Variants of a nanobody against a bacterial helix-turn-helix protein

The target was a bacterial protein containing a helix-turn-helix domain of the cro/C1 type. Its sequence was: MSKAFASIKQGLQEAIAHQQGGQAGVKLHVPPQVDVKEVRRRTGLTQAEFAARFAISLGTLRHWERGDRTPRGTALVLLNIIAKEPKTVLRALEAA

The site lay across several helices and a short connecting loop, and the binder was a nanobody that began with this sequence: QVQLVESGGGMVQPGGSLRLSCAASGFTFKDYAESWVRRAPGKGPEWVSDISSPGGWAYYADSVKGRFTISRDNAKNTLYLQMNSLKPEDTALYYCVKRDLDSLDPYDSWGQGTQVTVSS

Predicted starting complex, target first:
């Protein structure tokens, strides 16, 4: 697993936890749901390649794409960042 | 019908540069990821580089990283590979490949290839 990827994931998890625990009565800002298949296809990766590169189990990815499960928490944040910030994500992962 | 036609190959000395082009037709080019794959004499195919359909994601084999740059012009239906600092090990037939990201075999359609020869 790339050190840059782990660092980004940890930073997002810390931001979410801080927001949840730091303000009584404030609604949590949950990123919008995404079309996981479309997010992946835009990266140019097959399911196997995407799973390996982003450290997601292939089984989980397949469930998300079929609609059996929906991404939540840090996975949903990651998928939104992949969709919105391709250059930043690519730079972070190239340390591997 | 899908057609991929590579060009820009040739003979070059070590340290030289070439730019390969791949003209695509018969499909909606902007909707598909593309690859460069090469085959050296007596060897099987070796993946070189991928690019996403909009062009924002590019990936490289370790052997070419920092020397090769993949790009695409979706308005011209053309894929490119800029090859700098060429080495004899880069000698190969270079193929443009349309990728089907939802297939078990994602290397859907191949061009005929363009020859790159790097020798002193």
């Amino acid at each position: 697993m790339s050190k840059a990827f782990a660092s980004i994931k940890q930073g997002l998890q810390e931001a979410i936890a801080h927001q949840q625990g730091g303000q009584a009565g404030v609604k949590l800002h949950v990123p919008p749901q995404v079309d996981v298949k479309e997010v992946r296809r835009r990266t140019g990766l097959t399911q196997a390649e995407f799973a390996a590169r982003f450290a997601i189990s292939l089984g989980t990815l397949r469930h998300w794409e079929r609609g059996d499960r929906t991404p939540r928490g840090t996975a949903l944040v990651l998928l939104n960042i992949i969709a919105k910030e391709p250059k930043t994500v690519l730079r972070a992962l190239e340390a591997a | 019908q899908v057609q991929l036609v590579e060009s820009g190959g040739g003979m070059v000395q070590p340290g030289g540069s070439l730019r390969l082009s791949c003209a695509a037709s018969g499909f909606t080019f902007k909707d598909y990821a593309e690859s460069w794959v090469r085959r050296a004499p007596g060897k099987g195919p070796e993946w070189v580089s991928d690019i996403s359909s909009p062009g924002g994601w590019a990936y490289y084999a370790d052997s070419v990283k920092g020397r090769f740059t993949i790009s695409r012009d979706n308005a011209k239906n053309t894929l490119y590979l800029q090859m700098n600092s060429l080495k004899p090990e880069d000698t190969a037939l270079y193929y443009c490949v349309k990728r089907d990201l939802d297939s078990l075999d994602p290397y859907d359609s191949w061009g005929q290839g363009t020859q790159v020869t790097v020798s002193s």

Residues are numbered sequentially along each chain, without an antibody numbering scheme. On the target, Lys37, Arg40, Arg41 and Arg42 formed a basic helical stretch that led through Thr43 into the loop of Gly44, Leu45 and Thr46. Helical residues beyond the loop included the charged Glu49 and Arg53 and the nonpolar Phe54, Ile82, Pro86, Val89 and Leu90. The nanobody met this surface with its CDR2 and CDR3 loops.

Each round made an edit to the running best and compared the variant with it. All structures were predicted, and the outcomes were computed from them rather than measured.

In round one, binder Arg99 to Asn in CDR3 was predicted to be severely damaging. The arginine had formed a salt bridge with target Glu49 and a hydrogen bond to the backbone of target Gly44. Asparagine, being neutral and much shorter, probably could not replace that pairing, although the variant could not be placed reliably enough to read new contacts. The starting design remained the running best.

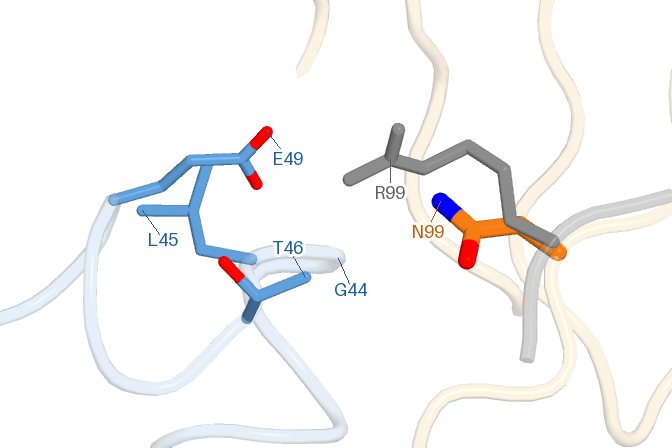
Binder Arg99 to Asn is laid onto the earlier design's pose, with the old side chain gray, the new one orange, and target Gly44, Leu45, Thr46 and Glu49 blue. The close-ups each come from a single predicted structure, whose polar contacts are dashed; the text follows the consensus of the predictions, so the two can differ.

Round two tried Gly56 to Tyr in the binder's CDR2, and the variant underperformed in silico. The glycine had only grazed target Pro86 and Leu90. With tyrosine the modelled complex became uncertain, so crowding by the large ring was a possible explanation and no more. The edit was dropped.

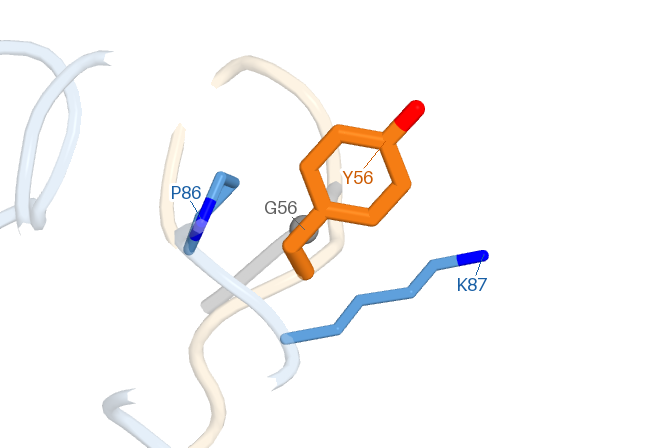
Binder Gly56 to Tyr is shown beside target Pro86 and Lys87.

Next door in CDR2, round three changed binder Trp57 to Tyr, and predicted binding was far weaker. The tryptophan had rested against target Thr43, Phe54, Ile82, Pro86, Val89 and Leu90, a broad and mostly nonpolar patch. The tyrosine variant had no dependable placement. A single ring with a polar hydroxyl presumably covered the patch less well than the fused rings of tryptophan, which stayed.

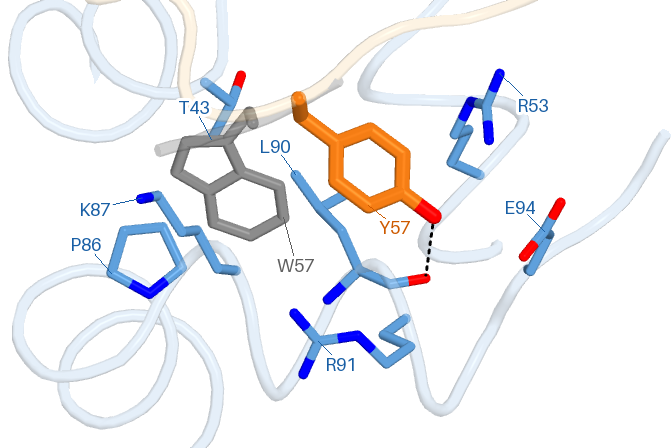
Binder Trp57 to Tyr is shown among target residues including Thr43, Arg53, Pro86 and Leu90.

Binder Tyr59 to Pro, the CDR2 edit of round four, was computed to be highly unfavorable. The tyrosine had hydrogen-bonded to the backbone of target Thr43 while lying against target Leu45, Arg53 and Leu90. Proline offered neither the hydroxyl nor the aromatic surface, and it may also have distorted the binder's backbone. No trustworthy arrangement of the complex emerged, and Tyr59 was kept.

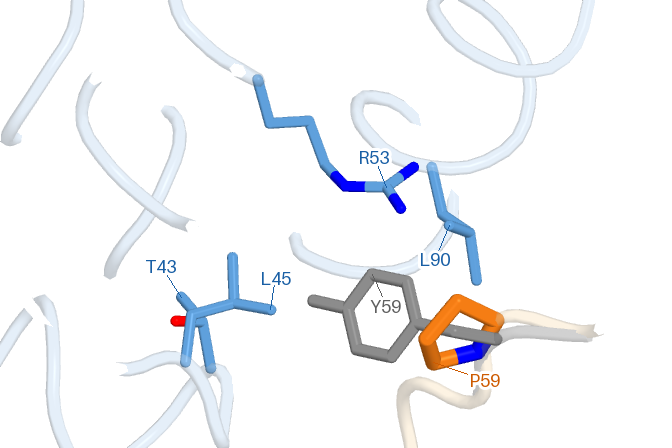
Binder Tyr59 to Pro is overlaid on the earlier design's pose, with target Thr43, Leu45, Arg53 and Leu90.

Round five changed binder Arg99 to Phe, giving what was expected to be a much weaker binder. The phenyl ring had bulk, but no charge to pair with target Glu49 and no hydrogen-bond donor for the backbone of target Gly44. Its position on the target was unresolved. Taken with the asparagine result, this suggested that size alone could not stand in for arginine's chemistry, and the edit was discarded.

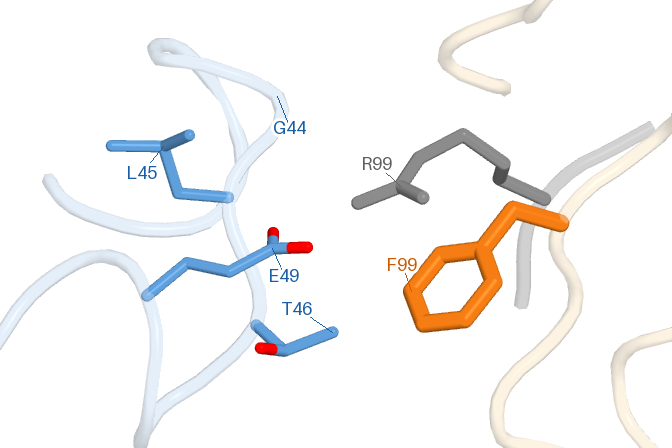
Binder Arg99 to Phe is laid onto the earlier design's pose near target Gly44, Leu45, Thr46 and Glu49.

In round six, binder Ala58 to Ile in CDR2 was predicted to be tolerated, leaving the design about level. Alanine had made only glancing contact with target Leu90, and isoleucine did the same. Elsewhere, binder Ser52 lost its packing against target Thr43. The branched side chain apparently found little extra surface to cover, and the starting design was still the running best.

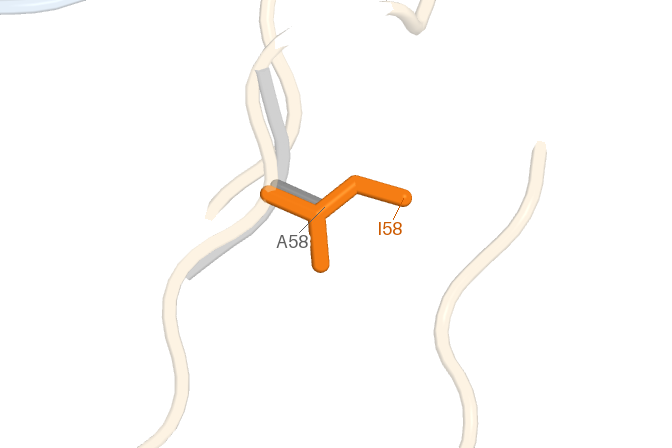
Binder Ala58 to Ile is shown with no target residue near enough to be drawn.

Round seven changed binder Gly56 to Ser, and this variant outperformed the running best in silico. Like glycine, serine only brushed target Pro86 and Leu90, and over in CDR3 binder Asp102 lost its salt bridge with target Lys37. The contacts therefore did not explain the gain. One possibility was that a small side chain steadied CDR2 without crowding it. The Ser56 design became the running best.

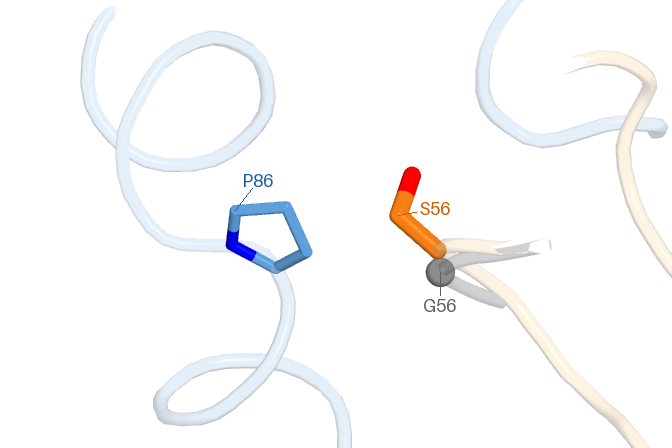
Binder Gly56 to Ser is shown next to target Pro86.

Round eight repeated binder Trp57 to Tyr, now alongside Ser56, and the edit was computed to be strongly unfavorable. Tryptophan had still covered the same target patch, including Phe54, Ile82 and Val89, while the tyrosine variant again could not be positioned with any certainty. The neighboring serine did not seem to ease the need for the larger ring system, so Trp57 stayed.

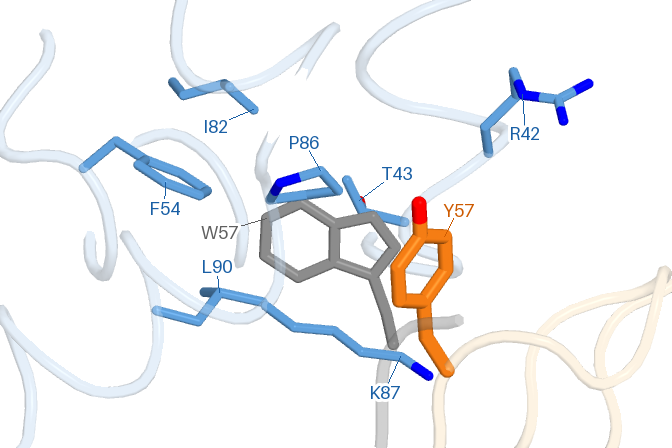
Binder Trp57 to Tyr is shown with target residues including Thr43, Phe54, Ile82, Pro86 and Leu90.

With binder Ser56 to Trp in round nine, predicted binding was weaker. Serine's light contact with target Pro86 and Leu90 gave way to tryptophan lying against target Pro86 and Lys87, so closer contact brought no benefit. Both large aromatic residues tried here had fared worse, which suggested that bulk carried a cost, perhaps by disturbing how neighboring binder Trp57 was seated. Serine was retained.

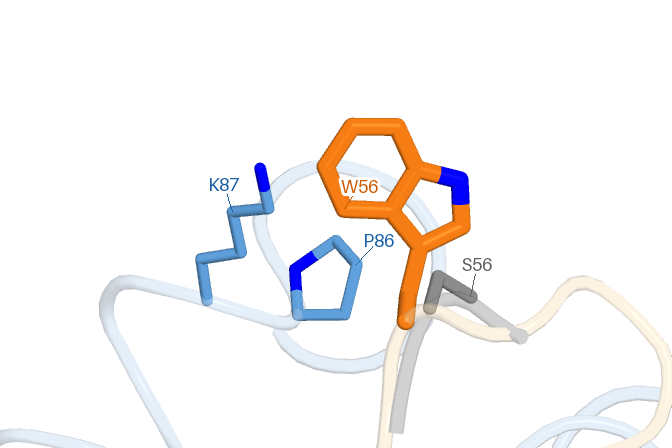
Binder Ser56 to Trp is shown beside target Pro86 and Lys87.

Round ten took binder Ser52 to Gly in CDR2, an edit predicted to be very damaging. In the running best, this serine had hydrogen-bonded to the backbone of target Arg42 and sat against target Thr43. Glycine removed the hydroxyl and allowed the backbone more freedom, and either change could have unsettled the loop. The variant's modelled placement was too doubtful to tell these apart, and the edit was set aside.

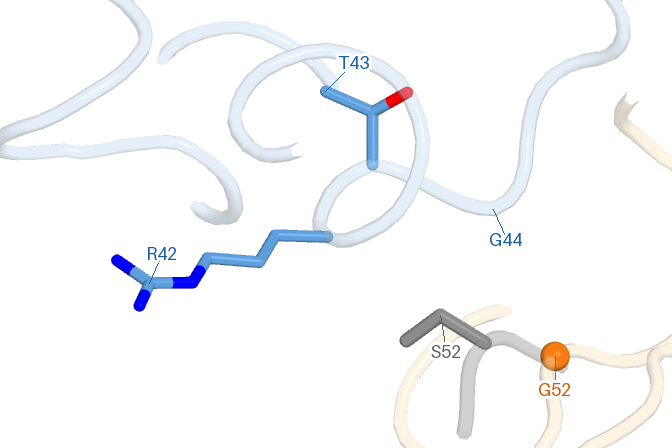
Binder Ser52 to Gly is shown with target Arg42, Thr43 and Gly44.

In round eleven, binder Ala58 to Phe was predicted to be advantageous. Where alanine had scarcely reached target Leu90, phenylalanine settled against it. The longer, flat ring probably reached nonpolar surface that the branched isoleucine had not, though isoleucine had been tried before Ser56 was in place. The running best now carried Ser56 and Phe58.

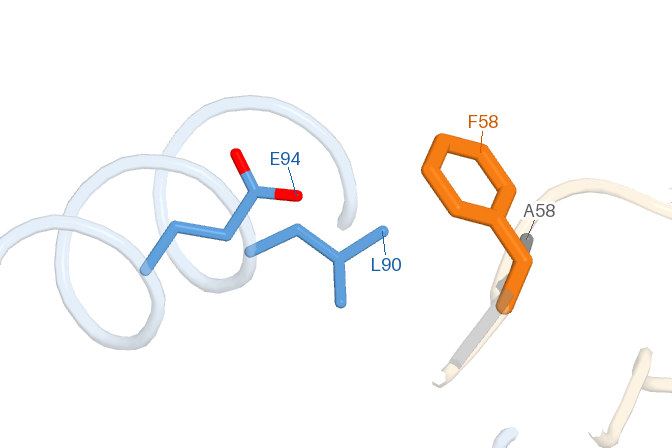
Binder Ala58 to Phe is shown near target Leu90 and Glu94.

Round twelve changed binder Tyr59 to Glu, and the variant underperformed in silico by a wide margin. Tyrosine had supplied its hydrogen bond to the backbone of target Thr43 and leaned on target Leu45 and Arg53. Glutamate might in principle have paired with that arginine, but no reliable complex was predicted. As with proline, the likely problem was losing a ring that both covered surface and held a hydrogen-bond donor in place. The running best was unchanged.

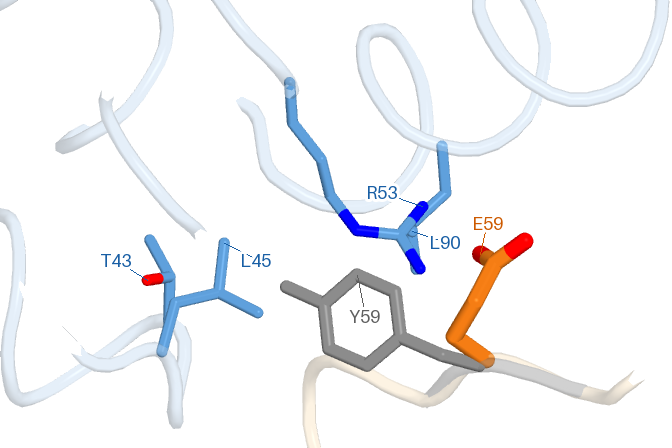
Binder Tyr59 to Glu is overlaid on the earlier design's pose beside target Thr43, Leu45, Arg53 and Leu90.

After binder Trp57 to Gln in round thirteen, the design was expected to be a far weaker binder. Tryptophan had continued to span target Thr43 and the nonpolar cluster around Phe54 and Val89, whereas glutamine's contacts could not be established. A smaller, flexible, polar side chain seemed a poor match for that surface. Together with the tyrosine results, this pointed to a need for broad hydrophobic coverage, and tryptophan was kept.

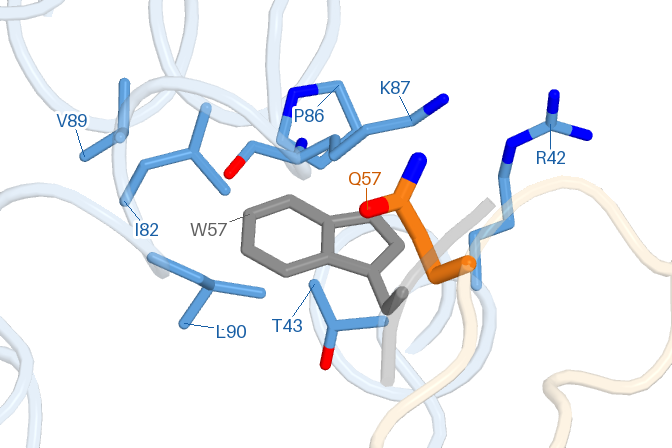
Binder Trp57 to Gln is shown among target residues including Thr43, Ile82, Pro86, Val89 and Leu90.

Binder Pro54 to Asp, the CDR2 edit of round fourteen, was computed to be favorable. Proline had only skimmed target Arg42, and aspartate made no consistent contact with the target, so direct contacts did not account for the result. A negative charge near the target's basic helix may have helped from a distance, or removing proline may have relaxed the loop. Asp54 joined Ser56 and Phe58 in the running best.

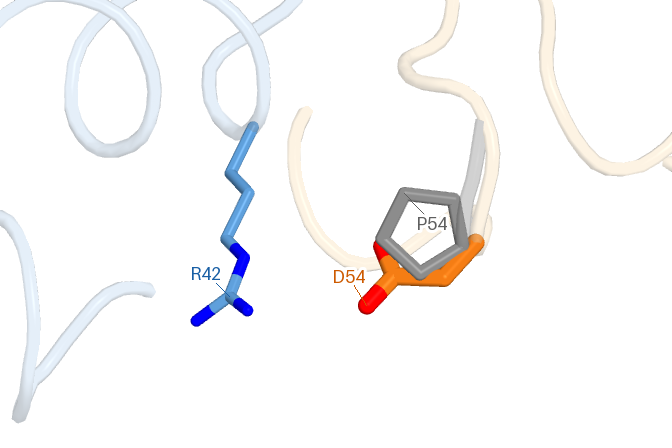
Binder Pro54 to Asp is shown with target Arg42.

Round fifteen revisited binder Arg99 to Asn, and predicted binding was again much weaker. Arginine had kept its salt bridge to target Glu49 and its hydrogen bond to the backbone of target Gly44, and without it the nanobody had no well-defined position. The edits accumulated in CDR2 apparently could not make up for this loss in CDR3, and asparagine was not carried forward.

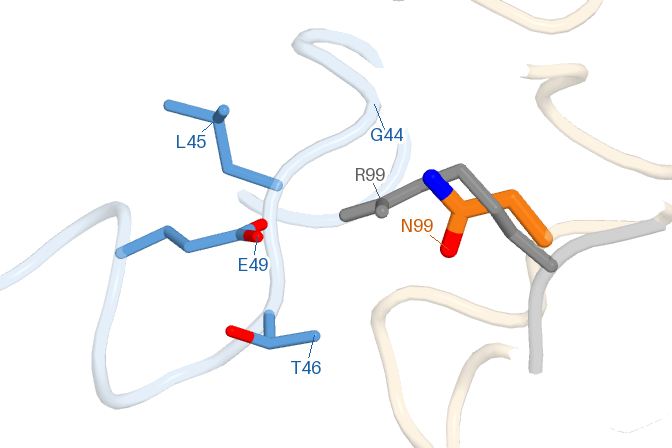
Binder Arg99 to Asn is laid onto the earlier design's pose alongside target Gly44, Leu45, Thr46 and Glu49.

In round sixteen, binder Arg99 to Glu was predicted to be highly damaging. The edit put a negative charge where arginine had paired with target Glu49, and it removed the donor for the backbone of target Gly44. The new contacts were uncertain. Repulsion was plausible, but neutral replacements had also fared very badly, so the loss of arginine's own interactions was the simpler inference. Arg99 stayed.

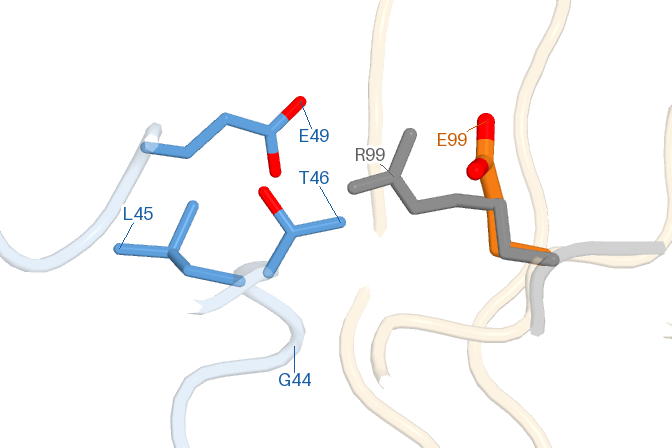
Binder Arg99 to Glu is overlaid on the earlier design's pose, with target Gly44, Leu45, Thr46 and Glu49.

The best design overall was the one from round fourteen, which combined Pro54 to Asp, Gly56 to Ser and Ala58 to Phe. Its sequence was: QVQLVESGGGMVQPGGSLRLSCAASGFTFKDYAESWVRRAPGKGPEWVSDISSDGSWFYYADSVKGRFTISRDNAKNTLYLQMNSLKPEDTALYYCVKRDLDSLDPYDSWGQGTQVTVSS

Its predicted binding was far stronger than that of the starting design, and its interface was modelled with confidence. All three edits lay in CDR2. In this complex, binder Ser56 rested against target Pro86, and binder Phe58 joined Trp57 and Tyr59 around target Leu90.

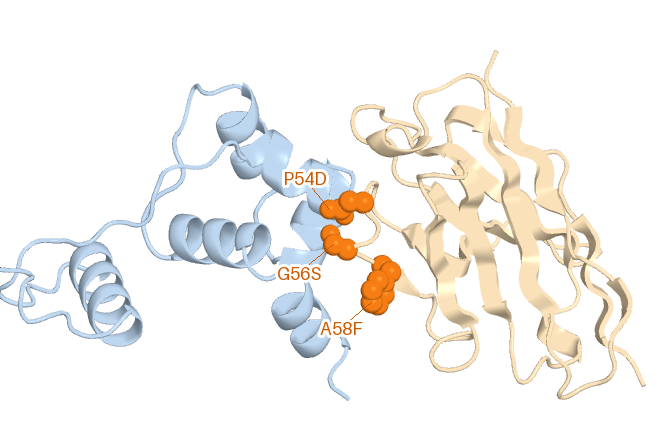
The whole final complex is shown with the target pale blue, the binder pale orange, and the side chains that differ from the start as orange spheres.

For this target, the predictions favored a binder built around Trp57 on the nonpolar patch, Tyr59 offering both a ring and a hydrogen bond to the backbone of target Thr43, and a long, positive Arg99 reaching target Gly44 and Glu49. In CDR3, binder Leu101 also lay against target Arg41, Gly44 and Leu45, binder Asp102 paired with target Arg40 and Arg41, and binder Pro106 met target Thr46. Those three were never varied, nor was binder Asp50, which remained close to the like charge of target Glu49.

Around that core, the predictions favored serine at binder positions 52 and 56, phenylalanine at 58 and, for less clear reasons, aspartate at 54. They argued against glycine at 52, large aromatic rings at 56, and above all against giving up the broad ring system at 57, the ring and hydroxyl at 59 or the positively charged donor at 99.